Interviewer: A phenylalanine juts from a helix of our target, the bacterial endoribonuclease YbeY, and a 65-residue minibinder is modelled against it.

The target sequence is MAVLIKNSQRLMKLNRSAIARVTGELLASLKLDDRDLSILLVDDRKIAVMNRDFFGKDRPTNVISFSYLDGMPGEAVGDIIISVERADDEAREADIPFYERLFGLIVHGLVHIMGYDHVKGASEARKMRYREKKLMGLVLEHPVFRALVE

The starting binder is MEFTPEELLEIIREANKEIFGDLLGDAAKRHGLKRIIKAVKKYGIRTPEEVVEVWLEELKKFAYE

Computed backbone of the complex, before any changes:
């Protein structure tokens, strides 16, 4: 298994190995450590194009994920595309560390890959929030994450 | 002008480069290929542009905000 970080933005210098390590532990907790995962770091302009093409919304969003969980064995379980601009703006608005928001978006994408979808109703939204909270707890306690935000 | 499965995959690879800067992985490129082959045959799809439209529609089914 590998967490593959692809960088397509120059707005922020990011510790890609730390992102991959913490994310790898999230995959292990989900029993997905035998699958690859791609995380694609983009700017607002690139993700706005994707948001238009896939959701009909001509504006940036913070994260888009593609689930291949039911796809072919031995291939990646998903792609998670994150706008670092949106993540940075949202982190500043919430007065939290950038990496805390970034991993919040990664966790959101992973929960979608696992088949949870908050738009299907209140019960499904509650399950998704619960799962996000559990995974985010693992992030906040991880020593590599703590080193990123100190 | 019919497309082999290999030709369809090459069209999809090129579209990934142009649309997404080669960011999406191999799973995204292969996802839905069987459905694309069926659509090409059933509807007489003859252009790479039409193939890309089908690929994006199949990919959209697995995209989440």
């Amino acid at each position: 298994m590998a967490v593959l970080i692809k960088n397509s933005q120059r707005l922020m210098k990011l510790n890609r190995s730390a992102i991959a390590r913490v994310t790898g532990e999230l995959l292990a907790s989900l029993k997905l450590d035998d699958r690859d995962l791609s995380i694609l770091l983009v700017d607002d302009r690139k993700i706005a194009v994707m948001n238009r093409d896939f959701f009909g919304k001509d504006r940036p969003t913070n994260v888009i994920s593609f689930s291949y969980l039911d796809g072919m064995p031995g291939e990646a379980v998903g792609d998670i595309i994150i706008s670092v601009e949106r993540a940075d703006d949202e982190a500043r608005e919430a007065d939290i560390p950038f990496y805390e928001r970034l991993f919040g978006l990664i966790v959101h994408g992973l929960v979608h890959i696992m088949g949870y979808d908050h738009v299907k109703g209140a019960s499904e939204a509650r399950k998704m929030r619960y799962r996000e909270k559990k995974l985010m707890g693992l992030v906040l306690e991880h020593p590599v994450f703590r080193a990123l935000v100190e | 002008m019919e497309f082999t499965p290999e030709e369809l995959l090459e069209i999809i690879r090129e579209a990934n480069k142009e649309i997404f800067g080669d960011l999406l992985g191999d799973a995204a490129k292969r996802h839905g290929l069987k459905r694309i082959i069926k659509a090409v045959k059933k509807y007489g799809i003859r252009t790479p542009e039409e193939v890309v439209e089908v690929w994006l529609e199949e990919l959209k089914k697995f995209a989440y905000e």

What surrounds that ring?

Designer: It is Phe54, and the site also takes in its helix neighbours Met50 and Phe55, a sheet bearing Phe66 and Asp79, and a loop carrying Tyr68. All structures and binding effects here come from computation, not from laboratory measurement.

Interviewer: What happens when the binder takes F20A, L24G and L56Q together?

Designer: The predicted effect is negative, so the starting design remains the current lead. Binder Phe20 and Leu56 originally rest against target Phe54, and Leu24 against Phe66 and Asp79. The mutant has no reliable modelled placement. Removing so much hydrophobic surface probably explains this, though no single mutation can be blamed.

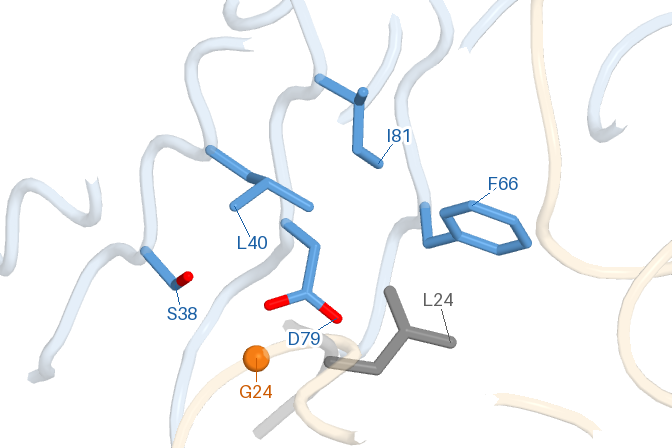
L24G near target Leu40, Phe66 and Asp79, with the old side chain gray, the new orange and target residues blue. In every panel, a dashed line is a polar contact in that particular model; the discussion ignores those that don't recur across predictions.

Interviewer: And A27L, in the binder's second helix?

Designer: Its predicted effect is neutral, and it is dropped. Alanine fits against target Tyr68 and Ala76, whereas leucine only grazes Asp79. Several neighbouring contacts vanish, perhaps offset by a new salt bridge from binder Arg35 to target Asp70.

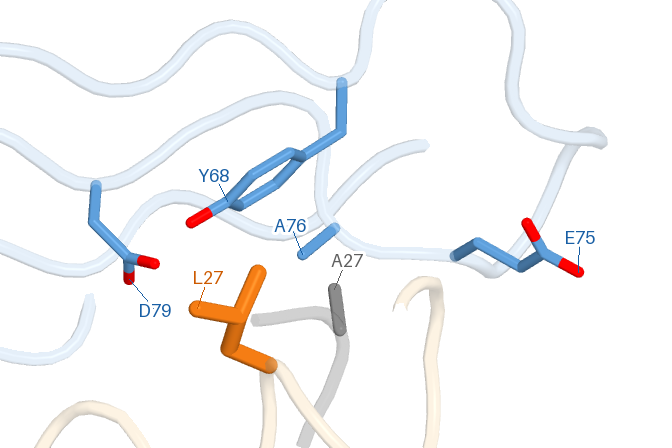
A27L with target Tyr68, Glu75, Ala76 and Asp79.

Interviewer: What about L23S, in the preceding loop?

Designer: Neutral again in the prediction, so the current lead stands. Leucine contacts target Lys6, Ser8 and Leu40, with a backbone hydrogen bond to Lys6. Serine merely brushes Lys6 and Ser38, suggesting that leucine's bulk contributes little.

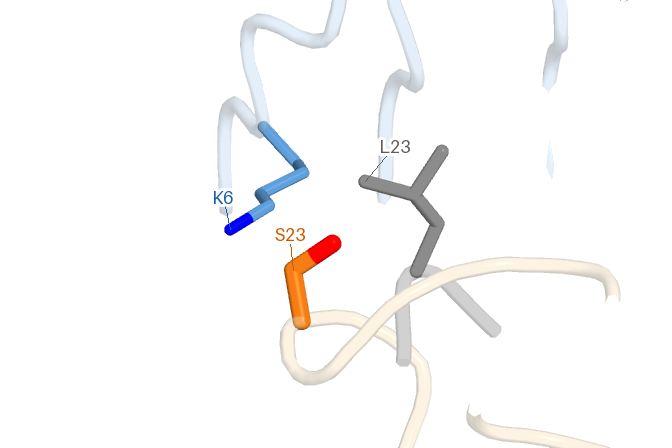
L23S beside target Lys6, with the old binder superimposed on the new pose.

Interviewer: How does F20Y fare, in the first helix?

Designer: The predicted effect is positive, and this mutant becomes the current lead. Tyrosine keeps the packing against target Met50 and Phe54, reaches Val49 and hydrogen bonds to Asp53. A ring tipped with a hydroxyl seems well suited to a hydrophobic patch with an acidic rim.

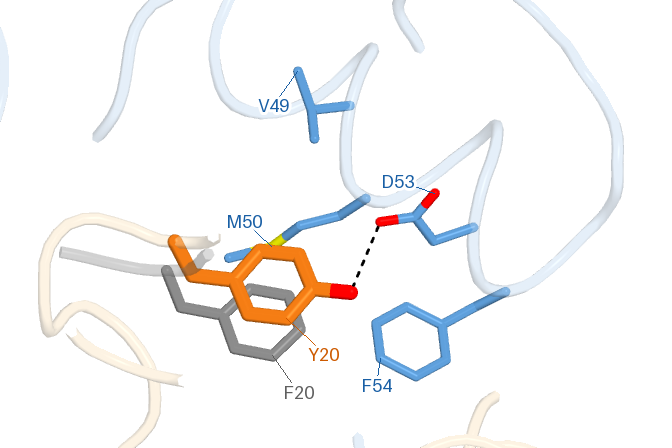
F20Y among target Val49, Met50, Asp53 and Phe54.

Interviewer: What do L23A and G25S do?

Designer: Together they have a positive predicted effect, and both are kept. Binder Ala23 retains target Leu40 and Met50, trading Val42 and Lys46 for Ile81. Where glycine hardly reaches the target, Ser25 hydrogen bonds to Asp79 through both backbone and side chain. A smaller residue may let the loop settle while serine secures it, but their shares are unknown.

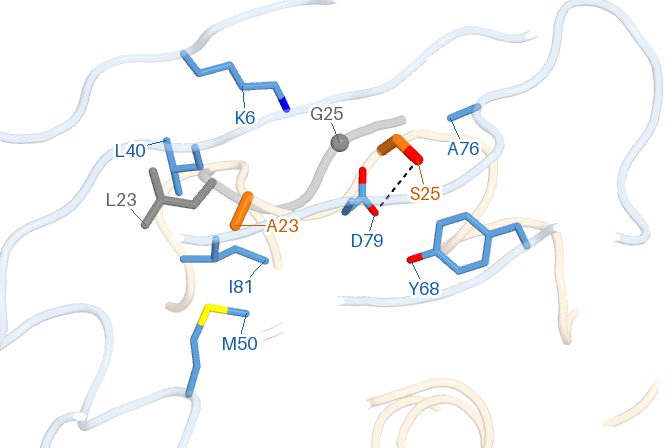
L23A and G25S with target Leu40, Met50, Asp79 and Ile81.

Interviewer: Suppose we add I19R, F62R and E65N?

Designer: The predicted effect is positive, making this the current lead. Binder Arg62 preserves the backbone pairing with target Ser67 and adds a salt bridge to Asp70, a plausible source of the gain. Asn65 gives up glutamate's bridge to target Lys57 but keeps Phe55, His108 and His112. Arg19, like isoleucine, only skims target Val49 and Asp53.

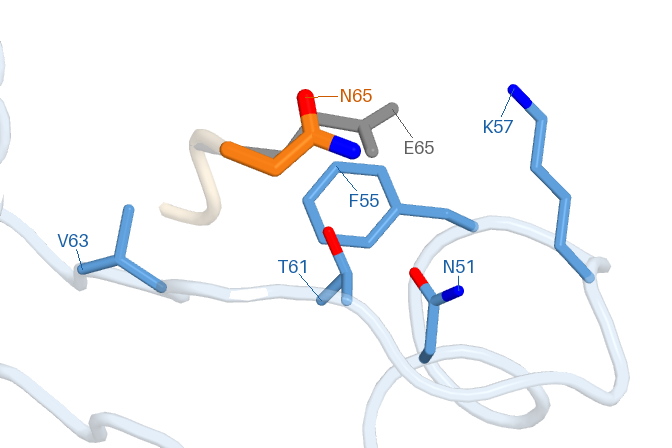
E65N near target Asn51, Phe55 and Lys57.

Interviewer: And R19Y with A27K and R30V?

Designer: Here the predicted effect is strongly negative, and none is kept. Binder Tyr19 loses a faint contact with target Asp53. Val30 loses arginine's salt bridge to target Glu75, but Lys27 forms its own while still touching Tyr68 and Ala76. These contacts don't explain so large a drop.

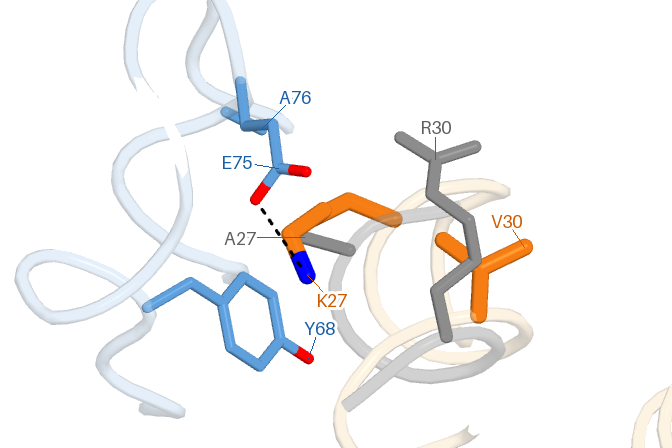
A27K and R30V with target Tyr68, Glu75 and Ala76.

Interviewer: What comes of R30A and L56N?

Designer: A neutral predicted effect, leaving the current lead in place. Binder Ala30 cannot bridge to target Glu75, so that bridge looks dispensable. In the third helix, Asn56 still lies against target Phe54, as leucine does.

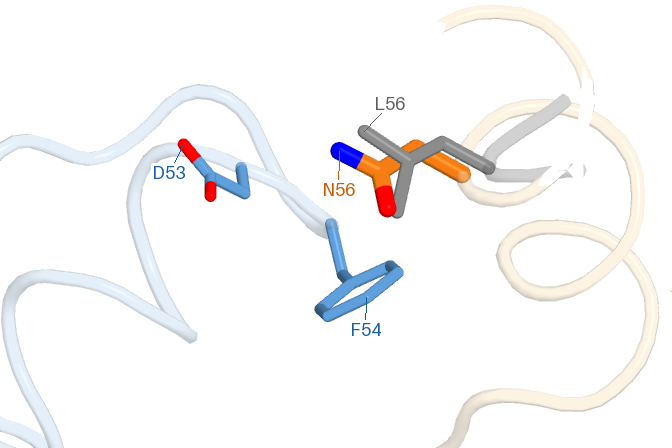
L56N beside target Asp53 and Phe54.

Interviewer: And R30K with L56Q?

Designer: The predicted effect is also neutral, and neither is adopted. Binder Lys30 holds no lasting contact despite its charge, and Gln56 only grazes target Asp53 and Phe54. That tolerance hints that F20A or L24G hurt the first mutant more than L56Q did, although the background differs.

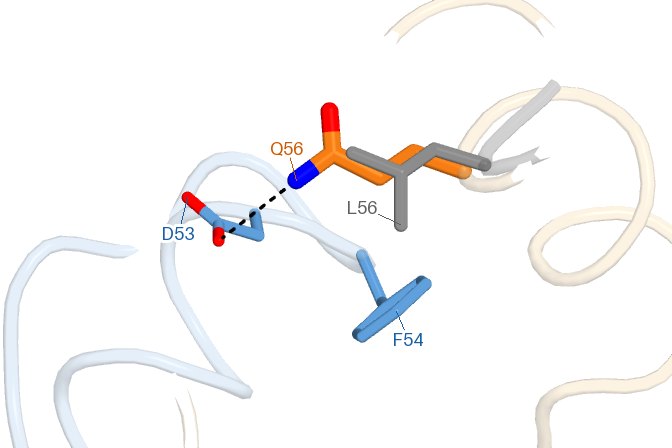
L56Q beside target Asp53 and Phe54.

Interviewer: How about S25A, R30A, L59F and N65S?

Designer: They are discarded, with a strongly negative predicted effect. Binder Ala25 loses both hydrogen bonds to target Asp79, and Ala30 the Glu75 bridge. Phe59 adds target Tyr68 to leucine's partners, Phe54 and Phe66, while binder Leu24 and Ala28 lose Phe66 and Tyr68 respectively. Binder Ser65 keeps target His108 but not His112. Since R30A was tolerated earlier, the lost Asp79 bonds or crowding by Phe59 are likelier causes.

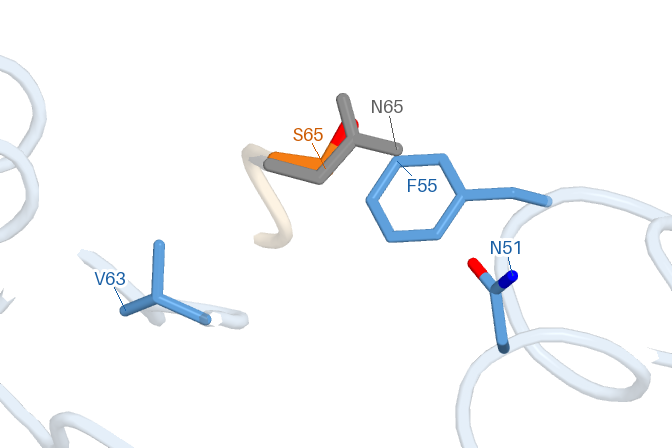
N65S with target Asn51, Phe55 and Val63.

Interviewer: What does L56I do alone?

Designer: Its predicted effect is positive, and it joins the current lead. Both side chains sit against target Phe54. Isoleucine's branching may fit the ring better, but the contacts don't reveal why, and polar residues were tolerated here too.

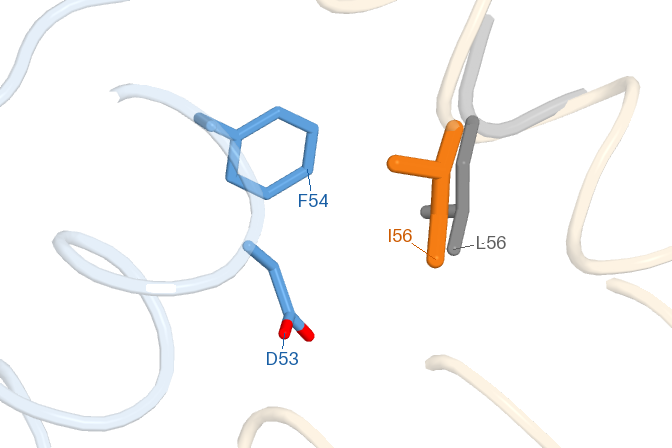
L56I next to target Asp53 and Phe54.

Interviewer: And R19Y, I56L and R62H?

Designer: The predicted effect is negative, so all are set aside. In the current lead, binder Arg19 now bridges to target Asp53, which tyrosine cannot do. His62 keeps the hydrogen bonds to target Ser67 but loses Tyr68 and the Asp70 bridge. Leu56 still meets target Phe54, yet undoes the previous gain. Each could contribute.

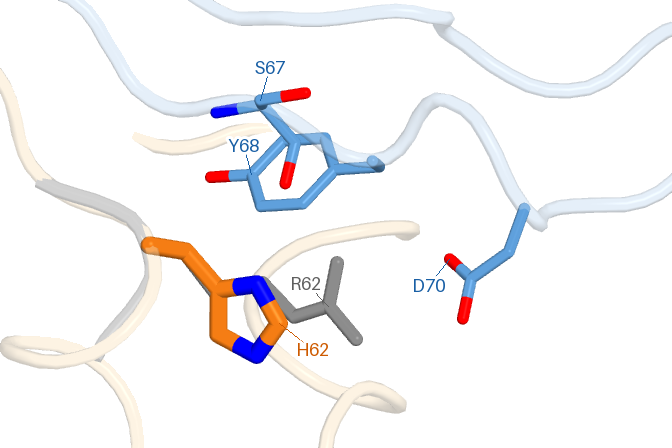
R62H with target Ser67, Tyr68 and Asp70.

Interviewer: What about E2L, K17R, H31S and A63V?

Designer: This set has a positive predicted effect and is carried forward. Binder positions 2, 17 and 31 make no stable target contact before or after. Val63, in the terminal loop, touches target Phe54, Phe55 and Phe66 just as alanine does. It may fill that aromatic hollow more fully, though it isn't tested alone.

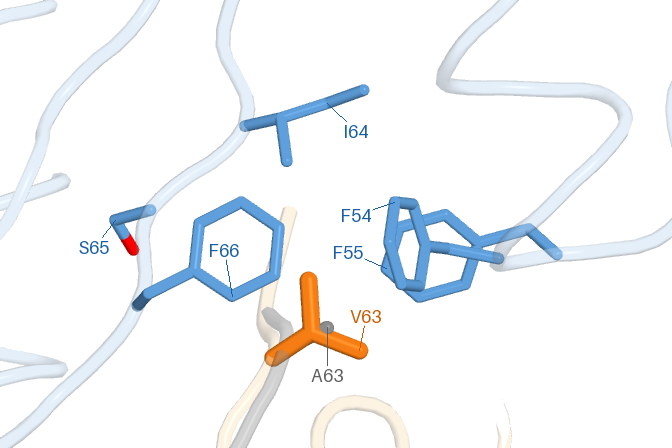
A63V among target Phe54, Phe55 and Phe66.

Interviewer: And D22G, K29G, E50K and W55F?

Designer: Positive is the predicted effect, and the mutant becomes the current lead. Binder Gly22 keeps aspartate's backbone hydrogen bond to target Lys6, and the other three positions remain off the interface. The contacts offer no explanation, so the benefit may lie in the binder's own fold.

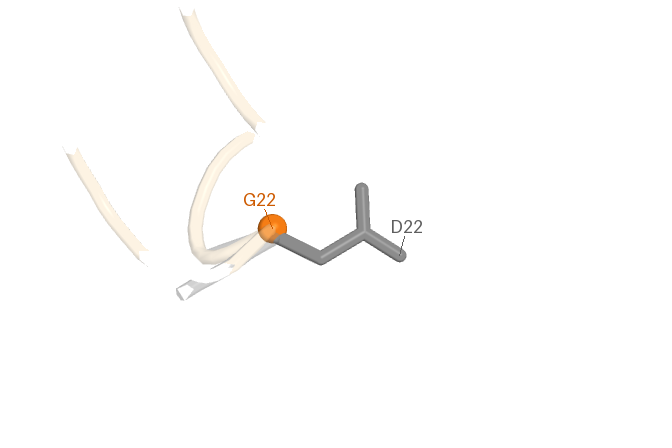
D22G, with no target residue near enough to draw.

Interviewer: How do A23L, A27L, S31G and N65T fare?

Designer: The predicted effect is strongly negative, and the current lead stays. Binder Leu23 exchanges target Met50 and Ile81 for Lys6, Ser8 and Leu40, while Tyr20 loses target Val49 and Gly22 its bond to Lys6. This suggests a displaced loop. Leu27 and Thr65 keep their predecessors' contacts, and Gly31 loses a faint one with target Tyr68. Glycine could also loosen the helix, so the cause is uncertain.

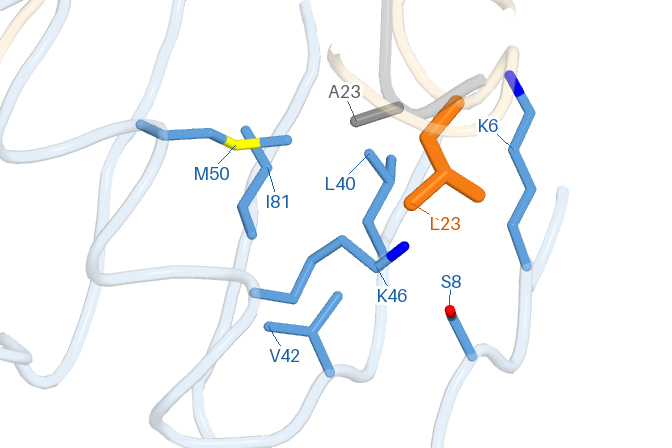
A23L with target Lys6, Ser8, Leu40, Met50 and Ile81.

Interviewer: And S31D by itself?

Designer: Its predicted effect is negative, so serine stays. Aspartate presses against target Tyr68, which serine hardly reaches. Partly burying a charge against that ring may cost more than the contact returns.

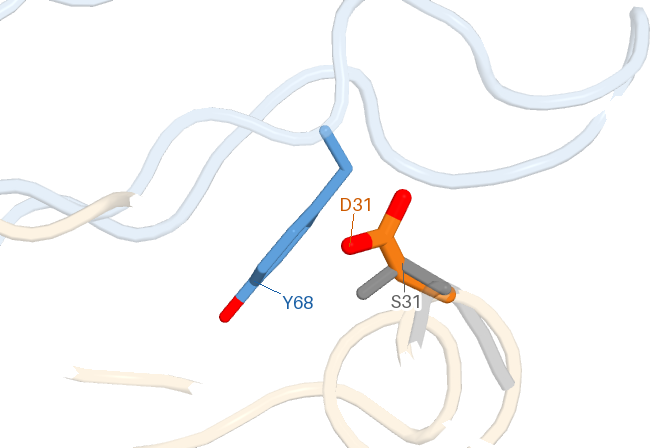
S31D beside target Tyr68.

Interviewer: Which design comes out best overall?

Designer: The mutant that added D22G, K29G, E50K and W55F. It is predicted to be far better than the start, with a confidently modelled interface.

Its sequence is MLFTPEELLEIIREANRERYGGALSDAAGRSGLKRIIKAVKKYGIRTPEKVVEVFIEELKKRVYN

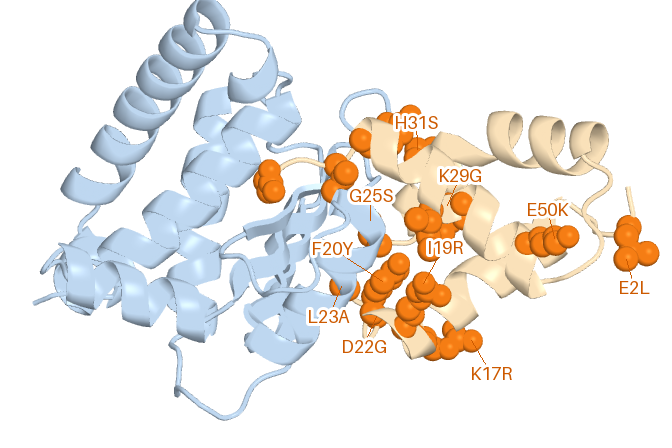
The final complex, with the target pale blue, the binder pale orange and side chains changed from the start as orange spheres.

Interviewer: So what does this target want from a binder?

Designer: The predictions favor hydrophobic cover for target Met50, Phe54, Phe55 and Phe66, supplied by binder Tyr20, Leu24, Ile56, Leu59 and Val63. Around that core, they favor partners for the target's acids: binder Tyr20 and Arg19 for Asp53, Ser25 for Asp79, and Arg62 for Asp70. Binder positions 62 and 64 pair through their backbones with target Ser67 and Ser65, while Asn65 reaches target Phe55 and His108. Small residues appear to suit binder positions 23 and 27, whereas the salt bridge from position 30 seems optional.

The predictions argue against aspartate at binder position 31 and, less certainly because those mutations came in groups, against stripping the hydrophobic core, removing Ser25's hydroxyl or restoring bulk at position 23.